# Shaping a minibinder against Pseudomonas aeruginosa DsbA

The binder covers a surface of loops and helices on the thiol:disulfide interchange protein DsbA from Pseudomonas aeruginosa. Aromatic and aliphatic side chains lie there among histidines, charged groups and exposed backbone.

Target sequence: DDYTAGKEYVELSSPVPVSQPGKIEVVELFWYGCPHCYAFEPTIVPWSEKLPADVHFVRLPALFGGIWNVHGQMFLTLESMGVEHDVHNAVFEAIHKEHKKLATPEEMADFLAGKGVDKEKFLSTYNSFAIKGQMEKAKKLAMAYQVTGVPTMVVNGKYRFDIGSAGGPEETLKLADYLIEKERAAAKK

Starting minibinder, 67 residues: EDEVEQLLFTLSLYESPEEVREFVSSEPFRHIYGSNERLYRVTKEYVRELDIEDLKEFLEELERRFQ

Modelled complex:
């Protein structure tokens, strides 16, 4: 655990406020269409499910334009409906194993209906001003984190890293654990 | 080879060769594919060279360049 700022991770010059005060926030910036994000899922999902109560794990869609924004809007819609966790793996598999593009809200709604998501509710939420607002918030957060690719991890709005800088998928989560403990210790002082 | 197939599928998610060219020139592309230097460099080179407007034909020709 001999980590150096500027090597395995970057310390952001302007810390970004977390969404739940009192908890240590871990953000994964991702894209459903990214093969490296999909490959990271078997590693990060079990890790995220074992996080202690003082850690808040959040996914944020990277909105780099075009299909990224279309898929990011789907993610935010499913989160707003409270069902993203239930269909998260199914969406990744639809794209990467079943080779579905999920490139239009109608295609998404048809697919998600087969997974138990109300089609009319999905479409109305997807097209709502509330989701447009969440899209703008996600763009601002990614800019504040200075994110240029995915998957990218951000701990407590202060430390940004990725699989390349950390040295692999498991190493990424070891680094996340280290930074979580660093923040936990700092909060006690 | 499996990574070439994976790349071609990823590129098929875009609407047009122009969008593919924009993505391949972007930092997110470097982030995702930059660790496979040969795949990264070859893709950037051929995407620039190919003057095909139909996305399917574009990707089929790109695939041939990896053979």
């Amino acid at each position: 655990d001999d980590y150096t700022a500027g090597k395995e991770y970057v310390e952001l010059s302007s810390p970004v406020p977390v969404s739940q005060p009192g908890k240590i926030e871990v953000v994964e910036l991702f894209w459903y269409g990214c093969p490296h994000c999909y490959a990271f899922e078997p590693t990060i999902v079990p890790w995220s499910e074992k996080l202690p109560a003082d850690v808040h794990f959040v996914r944020l869609p990277a909105l780099f334009g075009g299909i990224w924004n279309v898929h990011g809007q789907m993610f935010l819609t499913l989160e707003s409906m409270g069902v993203e966790h239930d269909v998260h793996n199914a969406v990744f598999e639809a794209i990467h194993k079943e080779h579905k593009k999920l490139a239009t809200p109608e295609e998404m709604a048809d697919f998600l209906a087969g997974k138990g998501v109300d089609k009319e509710k999905f479409l109305s939420t997807y097209n709502s001003f509330a989701i447009k607002g969440q899209m703008e918030k996600a763009k601002k957060l990614a800019m504040a984190y200075q994110v240029t690719g995915v998957p990218t991890m951000v701990v407590n709005g202060k430390y940004r890293f990725d699989i390349g800088s950390a040295g692999g998928p498991e190493e990424t989560l070891k680094l996340a654990d280290y930074l979580i403990e660093k923040e936990r210790a700092a909060a006690k002082k | 080879e499996d990574e070439v197939e994976q790349l071609l599928f990823t590129l098929s998610l875009y609407e047009s060769p122009e969008e593919v060219r924009e993505f391949v020139s972007s930092e997110p592309f470097r982030h995702i594919y930059g660790s496979n230097e040969r795949l990264y460099r070859v893709t950037k080179e051929y995407v620039r060279e190919l003057d095909i407007e139909d996305l399917k034909e574009f990707l089929e020709e790109l695939e041939r360049r990896f053979q």

Binder helix 1 and the following loop meet target W31, P35, I67, W68, I95, H99 and K101. Binder helix 3 meets target C34, H36, F64, W68, G149, V150 and D162.

All structures and binding effects here are computed predictions, with no experimental measurements behind them. Each round mutates the incumbent, the best design so far, and is compared with it. Mutations carry forward only when they produce a new incumbent.

## Round 1

The mutations are F to S at position 9, E to S at 27, P to Q at 28 and H to S at 31. Binder F9 rests on target I95 and H99, E27 grazes T148, P28 meets F64 and W68, and H31 lies against G149, V150 and D162.

Under these mutations, predicted binding is essentially unaffected. The serines only brush the target, while binder Q28 keeps target F64 and hydrogen-bonds to the T148 backbone. That bond may help offset the lost packing.

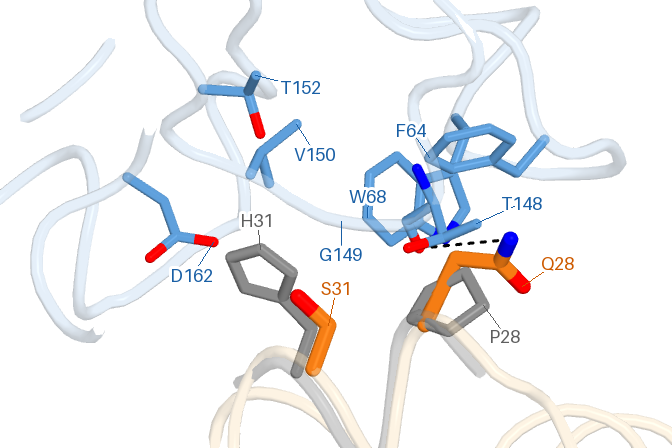
H to S at position 31 and P to Q at 28, with old side chains gray, new ones orange, and target residues including F64, T148 and V150 blue. Throughout, dashed lines are the polar contacts of just the one model drawn; the text goes by what most predictions agree on, which may be fewer bonds.

## Round 2

This round makes F to Y at position 9 and H to Q at 31. Binder F9 touches target I95 and H99; binder H31 touches G149, V150 and D162.

Once these are introduced, the design is predicted to bind neither more tightly nor more weakly. Binder Y9 adds a hydrogen bond to the target I95 backbone, and Q31 bonds to D162 and the G149 and V150 backbone. Such bonds may only repay the cost of removing water from polar groups.

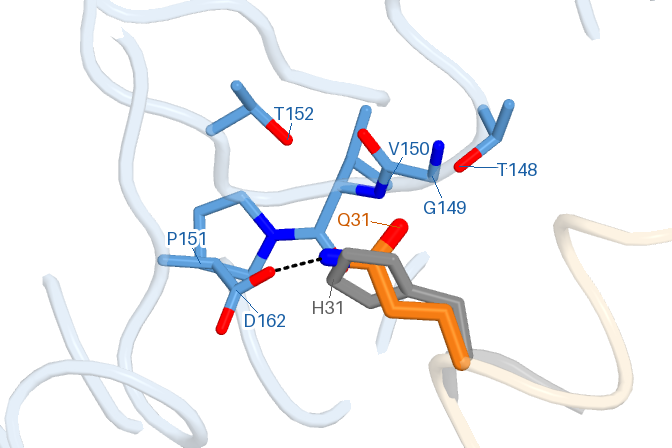
H to Q at position 31, beside target G149, V150 and D162.

## Round 3

Here we have F to S at position 9, L to Q at 13, H to T at 31 and Y to H at 33. Binder L13 sits against target W31, I67 and K101, and binder Y33 skims P35; F9 and H31 have their starting contacts.

Placed in the incumbent, these mutations shift predicted binding very unfavorably. No reliable pose emerges. Making both positions 9 and 13 polar plausibly weakens the hydrophobic face of helix 1, although no mutation is isolated.

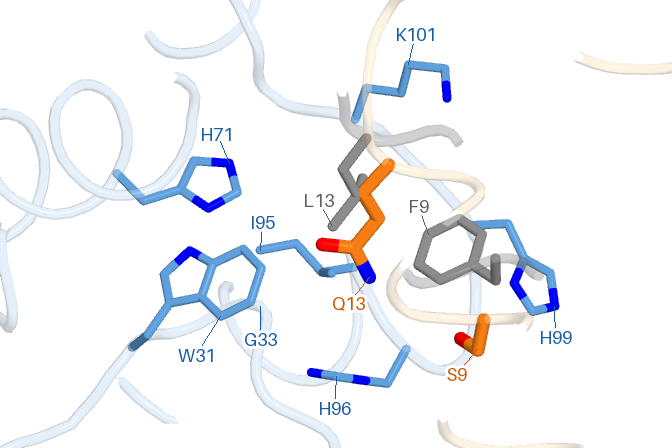
L to Q at position 13 and F to S at 9, near target W31, I95 and H99.

## Round 4

The mutations are T to M at position 10, S to E at 35 and Y to F at 46. Binder T10 touches target W31; the others, in a loop and helix 4, make no lasting contact.

Computed against the incumbent, the outcome is about flat for binding. Binder M10 reaches target W31 and P35, and binder E63 gains a salt bridge with K101. Losses elsewhere, including binder L13 against target I67, may cancel these gains.

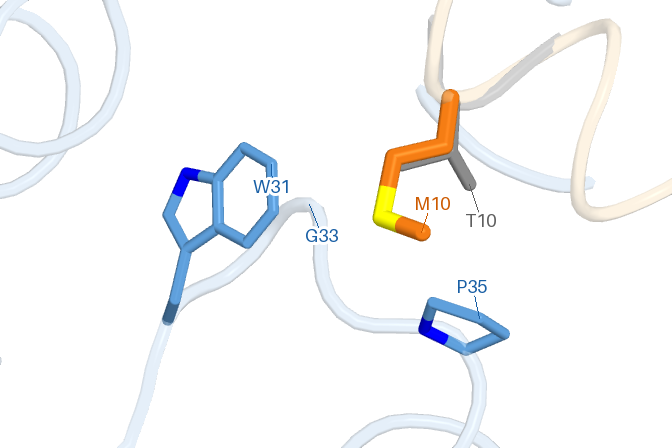
T to M at position 10, with target W31, G33 and P35.

## Round 5

Next come Q to R at position 6, L to M at 13 and P to A at 17. Binder Q6 touches target P35, L13 touches W31, I67 and K101, and P17 in helix 2 has no steady partner.

From what the model says, this set likely diminishes binding. The binder cannot be placed with confidence. Flexible methionine may fit less well than branched leucine, but the other mutations could also be responsible.

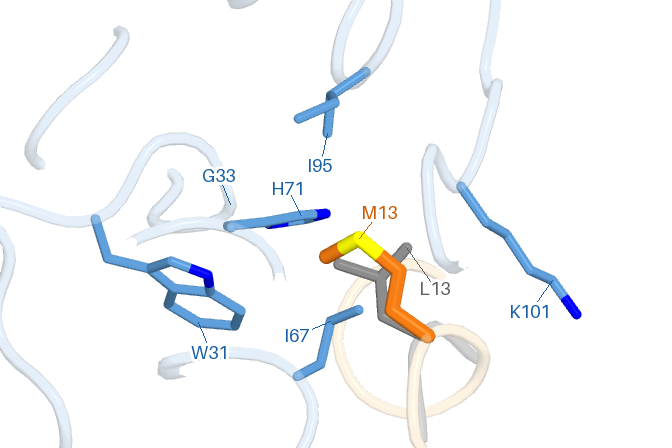
L to M at position 13, among target W31, I67 and K101.

## Round 6

The pair is Q to D at position 6 and T to L at 10. The old helix 1 residues rest on target P35 and W31, respectively.

Given this pair, the model expects roughly unaltered binding. Binder D6 retains target P35, and L10 spans W31 and P35. Contacts rearrange elsewhere, with binder L13 trading target I67 for I95 and P28 losing W68, so gains and losses may balance.

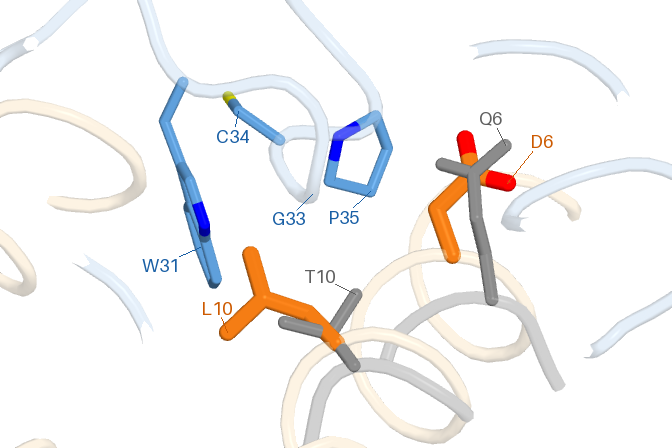
T to L at position 10 and Q to D at 6, near target W31 and P35.

## Round 7

Now Q to D at position 6 accompanies Y to F at 14. Binder Q6 touches target P35, while Y14, in the loop after helix 1, leans on I67 and hydrogen-bonds to W68.

Under these mutations, predicted binding is better, and this design becomes the incumbent. Binder D6 keeps target P35, and F14 nestles against W31, I67 and W68. Removing the hydroxyl may suit this nonpolar cluster, although the position 14 mutation is not tested alone.

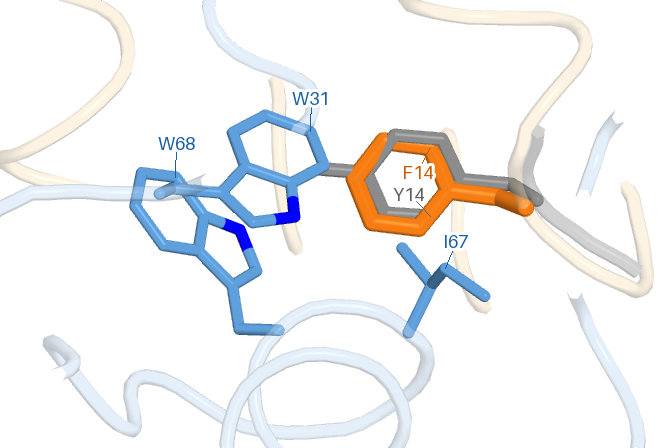
Y to F at position 14, with target W31, I67 and W68.

## Round 8

The mutations are L to M at position 13, E to K at 22, R to K at 30 and L to H at 50. Of the old residues, only L13 steadily contacts the target, at W31, G33, I67 and K101.

Once these are introduced, the design becomes a much weaker binder in the prediction. Its pose is uncertain. Methionine at 13 is shared with round 5, which raises suspicion without establishing a cause.

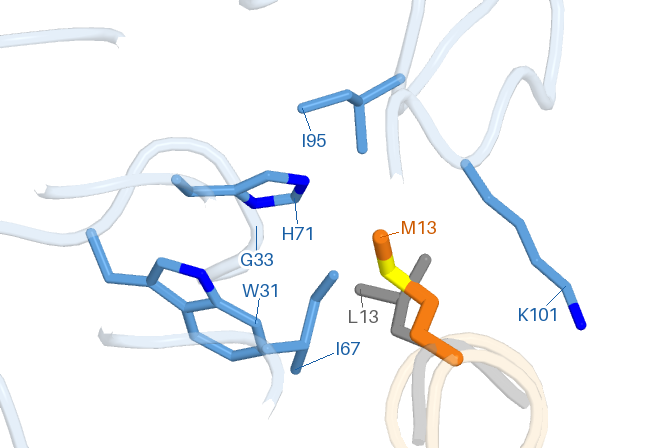
L to M at position 13, beside target W31, G33, I67 and K101.

## Round 9

This round makes E to D at position 5, in helix 1, and R to V at 30, in helix 3. Neither old residue holds a steady target contact.

In the incumbent, this pair shifts modelled binding sharply for the worse. There is no dependable pose, and contacts do not explain the result. Aspartate and valine both favor helices less than the residues they replace, so the binder's fold may suffer.

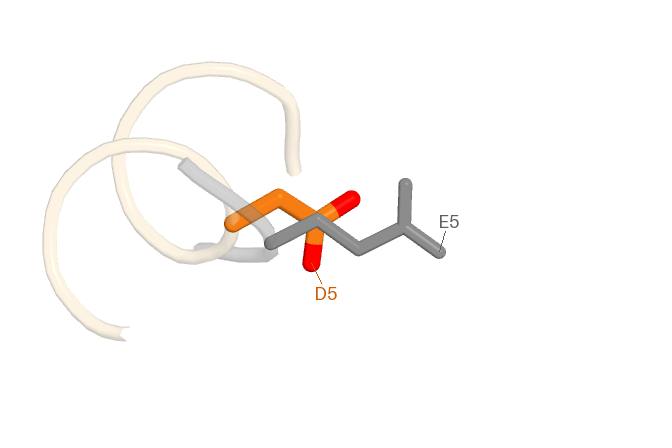
E to D at position 5, with no target residue close enough to draw.

## Round 10

The mutations are H to Q at position 31 and I to P at 32. Binder H31 meets target G149, V150 and D162, while I32 meets target C34, H36 and W68.

Computed against the incumbent, binding comes out about level. Binder Q31 hydrogen-bonds to target T148, T152, D162 and the G149 backbone, whereas P32 keeps only target H36. New polar contacts may compensate for reduced packing.

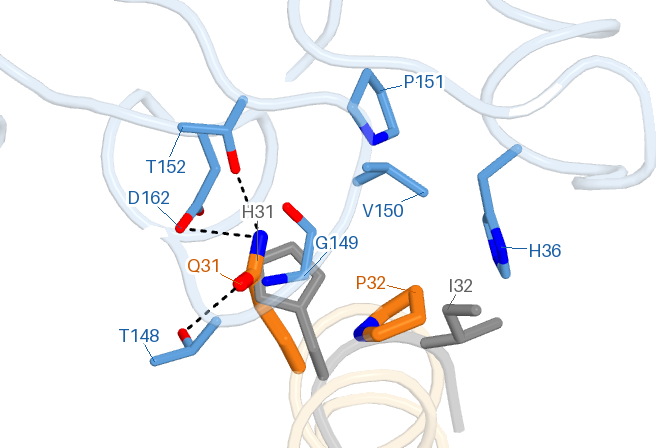
H to Q at position 31 and I to P at 32, near target H36, T148 and D162.

## Round 11

Here the set is F to V at position 9, H to G at 31 and Y to V at 33. Binder F9 covers target I95 and H99, H31 covers G149, V150 and D162, and Y33 grazes P35.

According to the model, these mutations likely enhance binding, and all pass into a new incumbent. Binder V9 keeps target H99, while G31 and V33 make only glancing contact. Binder T10 gains a hydrogen bond to the target G33 backbone, and I32 exchanges packing against target H36 for W31 and P35. Smaller side chains may let their neighbors settle closer.

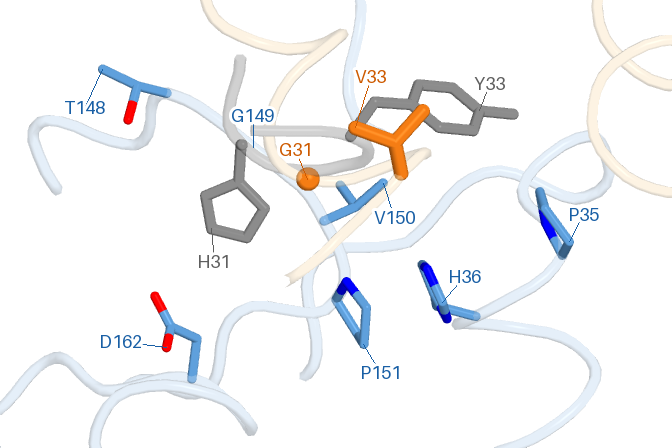
H to G at position 31 and Y to V at 33, beside target P35, H36 and V150.

## Round 12

The pair is V to H at position 9 and L to M at 13. Binder V9 touches target H99, and L13 now touches target W31, G33, I95 and K101.

Given this pair, the model expects greatly diminished binding. It finds no trustworthy arrangement of the complex. Disturbing leucine's fit is again a plausible reason, though the more polar residue at 9 may contribute.

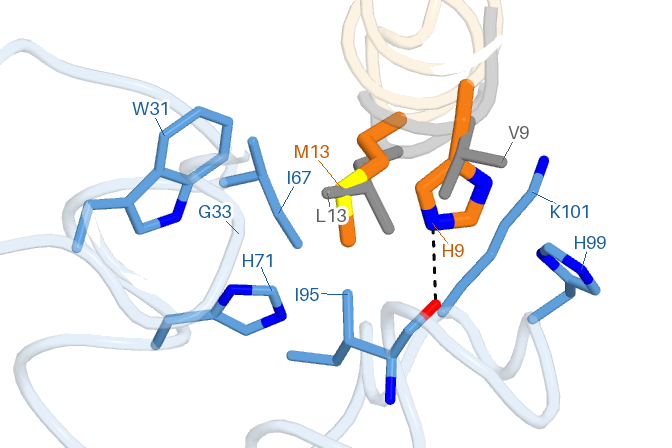
L to M at position 13 and V to H at 9, with target W31, I95 and H99.

## Round 13

Next are E to D at position 5, N to E at 36 and L to I at 39. These binder residues, in helix 1, a loop and helix 4, lack persistent target contacts.

Under these mutations, predicted binding is far worse. The pose is unresolved, and contacts offer no explanation. Aspartate at 5 recurs from round 9, consistent with a cost to helix 1, but it never appears alone.

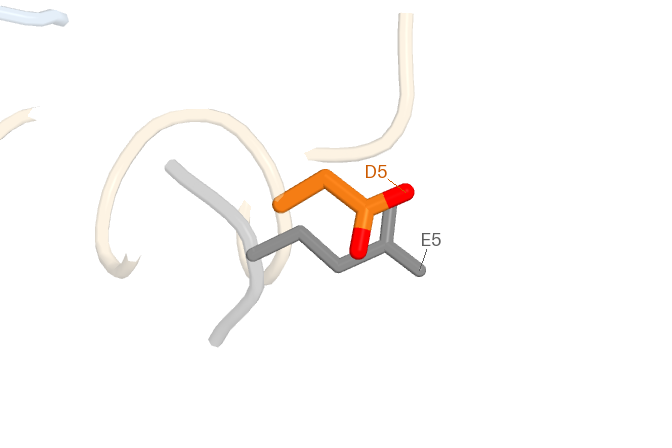
E to D at position 5, with no target residue within drawing range.

## Round 14

The mutations are E to Q at position 1, V to F at 9, T to M at 10 and P to A at 17. Binder V9 touches target H99, and T10 touches target W31 and bonds to the G33 backbone. Binder E1 and P17 have no steady partners.

Once these are introduced, the design is predicted to become a much tighter binder, and it takes over as incumbent. The pose shifts: binder F9 lies on target P35, I95 and H96, and M10 on W31 and P35. Binder F14 gains a backbone hydrogen bond to target K101, E15 reaches A103, and I32 gains W68.

Hydrophobic packing around target P35 may explain the gain. Yet F9 and M10 also occur together in round 4 without benefit, so their value probably depends on the other mutations present.

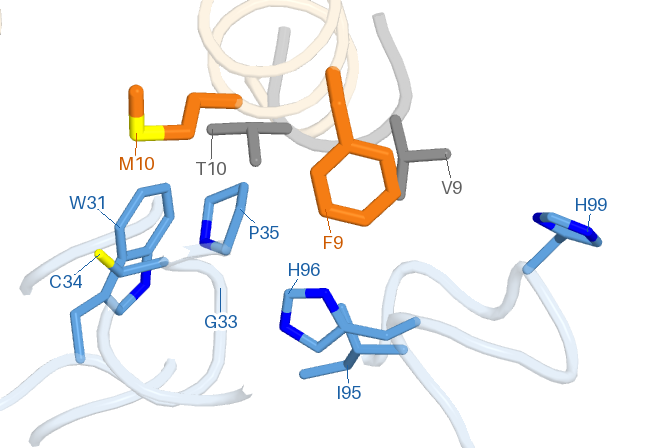
T to M at position 10 and V to F at 9, near target W31, P35, I95 and H96.

## Round 15

This round makes D to L at position 6, F to W at 9 and S to W at 12. Binder D6 touches target P35, F9 touches P35, I95 and H96, and S12 makes a backbone hydrogen bond to K101.

Placed in the incumbent, these mutations shift computed binding strongly downward. Binder L6 and W12 preserve their predecessors' contacts, but W9 rests on target H99 instead, and L13 loses I67. Tryptophan may be too bulky for phenylalanine's site.

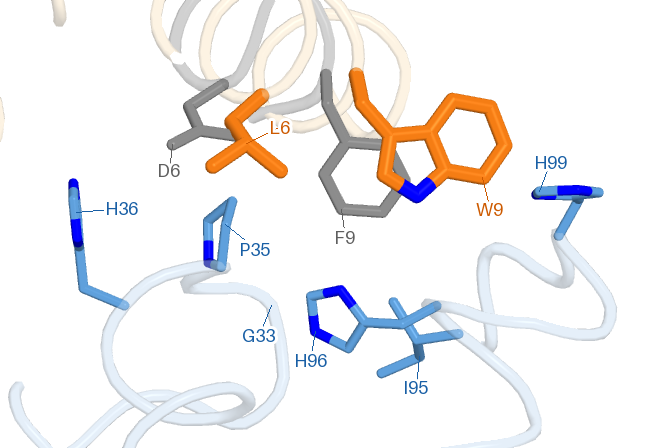
F to W at position 9 and D to L at 6, beside target P35, I95 and H99.

## Round 16

The set is L to H at position 13, F to W at 14, P to F at 28 and I to L at 32. Binder L13 contacts target W31, G33, I67, I95 and K101; F14 contacts I67, W68 and K101. Binder P28 and I32 meet target F64 and W68, respectively.

Computed against the incumbent, the outcome is strongly negative for binding. The placement is too uncertain to read contacts from. A polar ring at 13 and larger rings at 14 and 28 could each disrupt the fit.

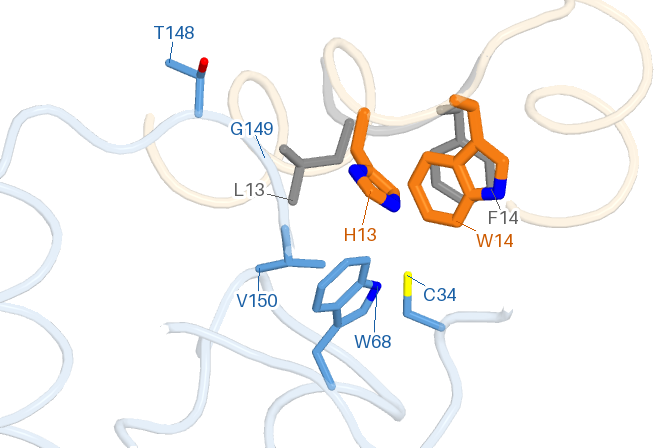
L to H at position 13 and F to W at 14, with the old binder laid onto the new pose near target C34, W68 and V150.

## Round 17

Now come D to W at position 6, S to W at 12, P to M at 28 and I to V at 32. The old residues contact target P35, K101, F64 and W68, respectively.

From what the model says, these mutations likely diminish binding. Each position keeps its partner, while binder W6 adds target H36, W12 adds H99 and M28 adds T148. However, binder F9 loses target P35, L13 loses I67 and F14 loses W68. Added bulk may pry these central residues out of place.

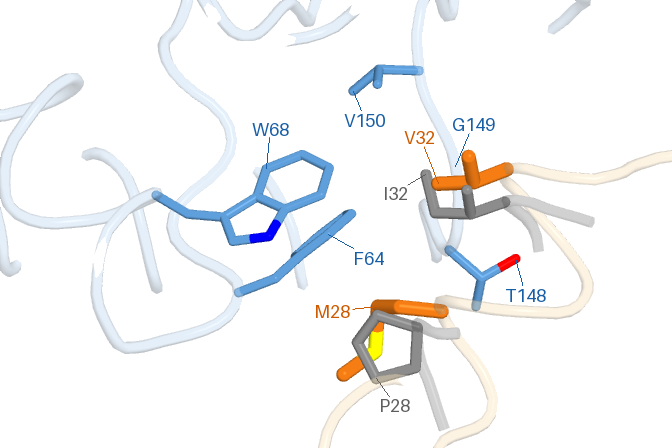
I to V at position 32 and P to M at 28, with target F64, W68 and T148.

## Round 18

The pair is F to M at position 23 and G to Q at 31. Binder F23, in helix 2, leans on target W68, while G31 skims T148 and G149.

Given this pair, the model expects much diminished binding. Binder M23 keeps target W68, and Q31 hydrogen-bonds to T152 and the G149 and P151 backbone. But the pose shifts: binder F9 leaves target P35 and H96, and F14 loses its bond to K101. Glutamine at 31 is tolerated in rounds 2 and 10, so the cause may be its changed surroundings or the missing ring at 23.

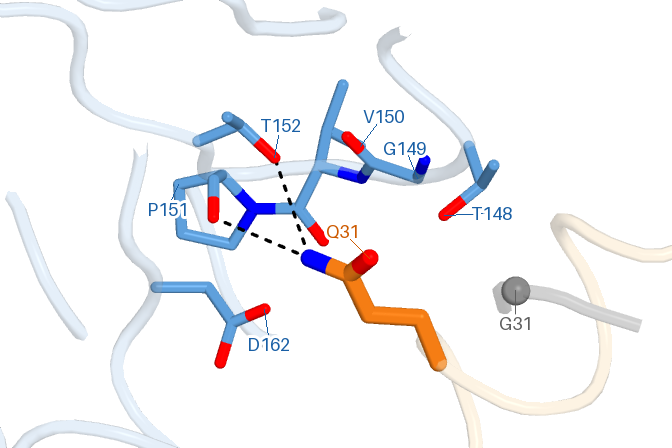
G to Q at position 31, beside target G149, P151 and T152.

## Round 19

The mutations are M to Q at position 10 and L to M at 13. Binder M10 spans target W31 and P35, and L13 sits among target W31, G33, I67, I95 and K101.

Under these mutations, predicted binding is far worse. No convincing pose forms. An amide may suit the nonpolar patch poorly, and methionine at 13 again accompanies a decline.

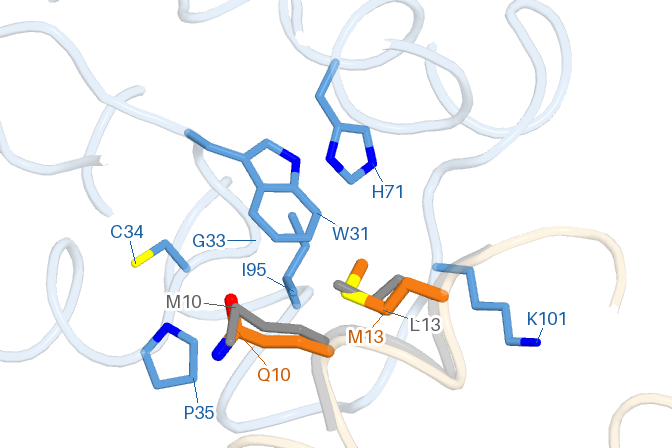
L to M at position 13 and M to Q at 10, near target W31, P35 and I95.

## What this target wants from a binder

The best design comes from round 14, with a confidently modelled interface and predicted binding far better than at the start.

Final sequence: QDEVEDLLFMLSLFESAEEVREFVSSEPFRGIVGSNERLYRVTKEYVRELDIEDLKEFLEELERRFQ

It carries E to Q at position 1, Q to D at 6, T to M at 10, Y to F at 14, P to A at 17, H to G at 31 and Y to V at 33. Position 9 has returned to F.

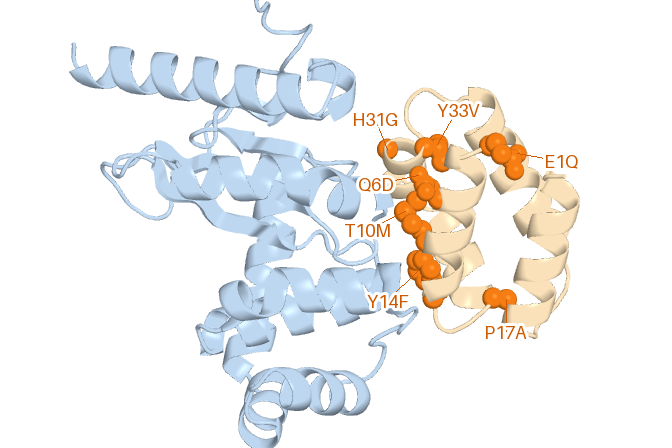
The whole final complex, with the target pale blue, the binder pale orange and side chains that differ from the start as orange spheres.

The predictions favor a closely fitted hydrophobic face on helix 1 and its following loop. Binder F9 supplies a ring against target P35, I95 and H96, and M10 a long nonpolar chain across W31 and P35. Binder L13 fits among target W31, I67 and I95, and F14 covers I67 and W68.

Around this face, target K101 takes backbone hydrogen bonds from binder S12 and F14 and a salt bridge from E15. Nonpolar binder F23 and I32 meet target W68, and P28 meets F64. The favored design has glycine at 31 and valine at 33; extra hydrogen bonds from position 31 never accompany a predicted gain.

The predictions argue most consistently against replacing binder L13. They also disfavor sets containing aspartate at 5, tryptophans along helix 1 and its loop, or methionine at 23 with glutamine at 31. Because mutations always arrive in groups, each preference at a single position remains an inference.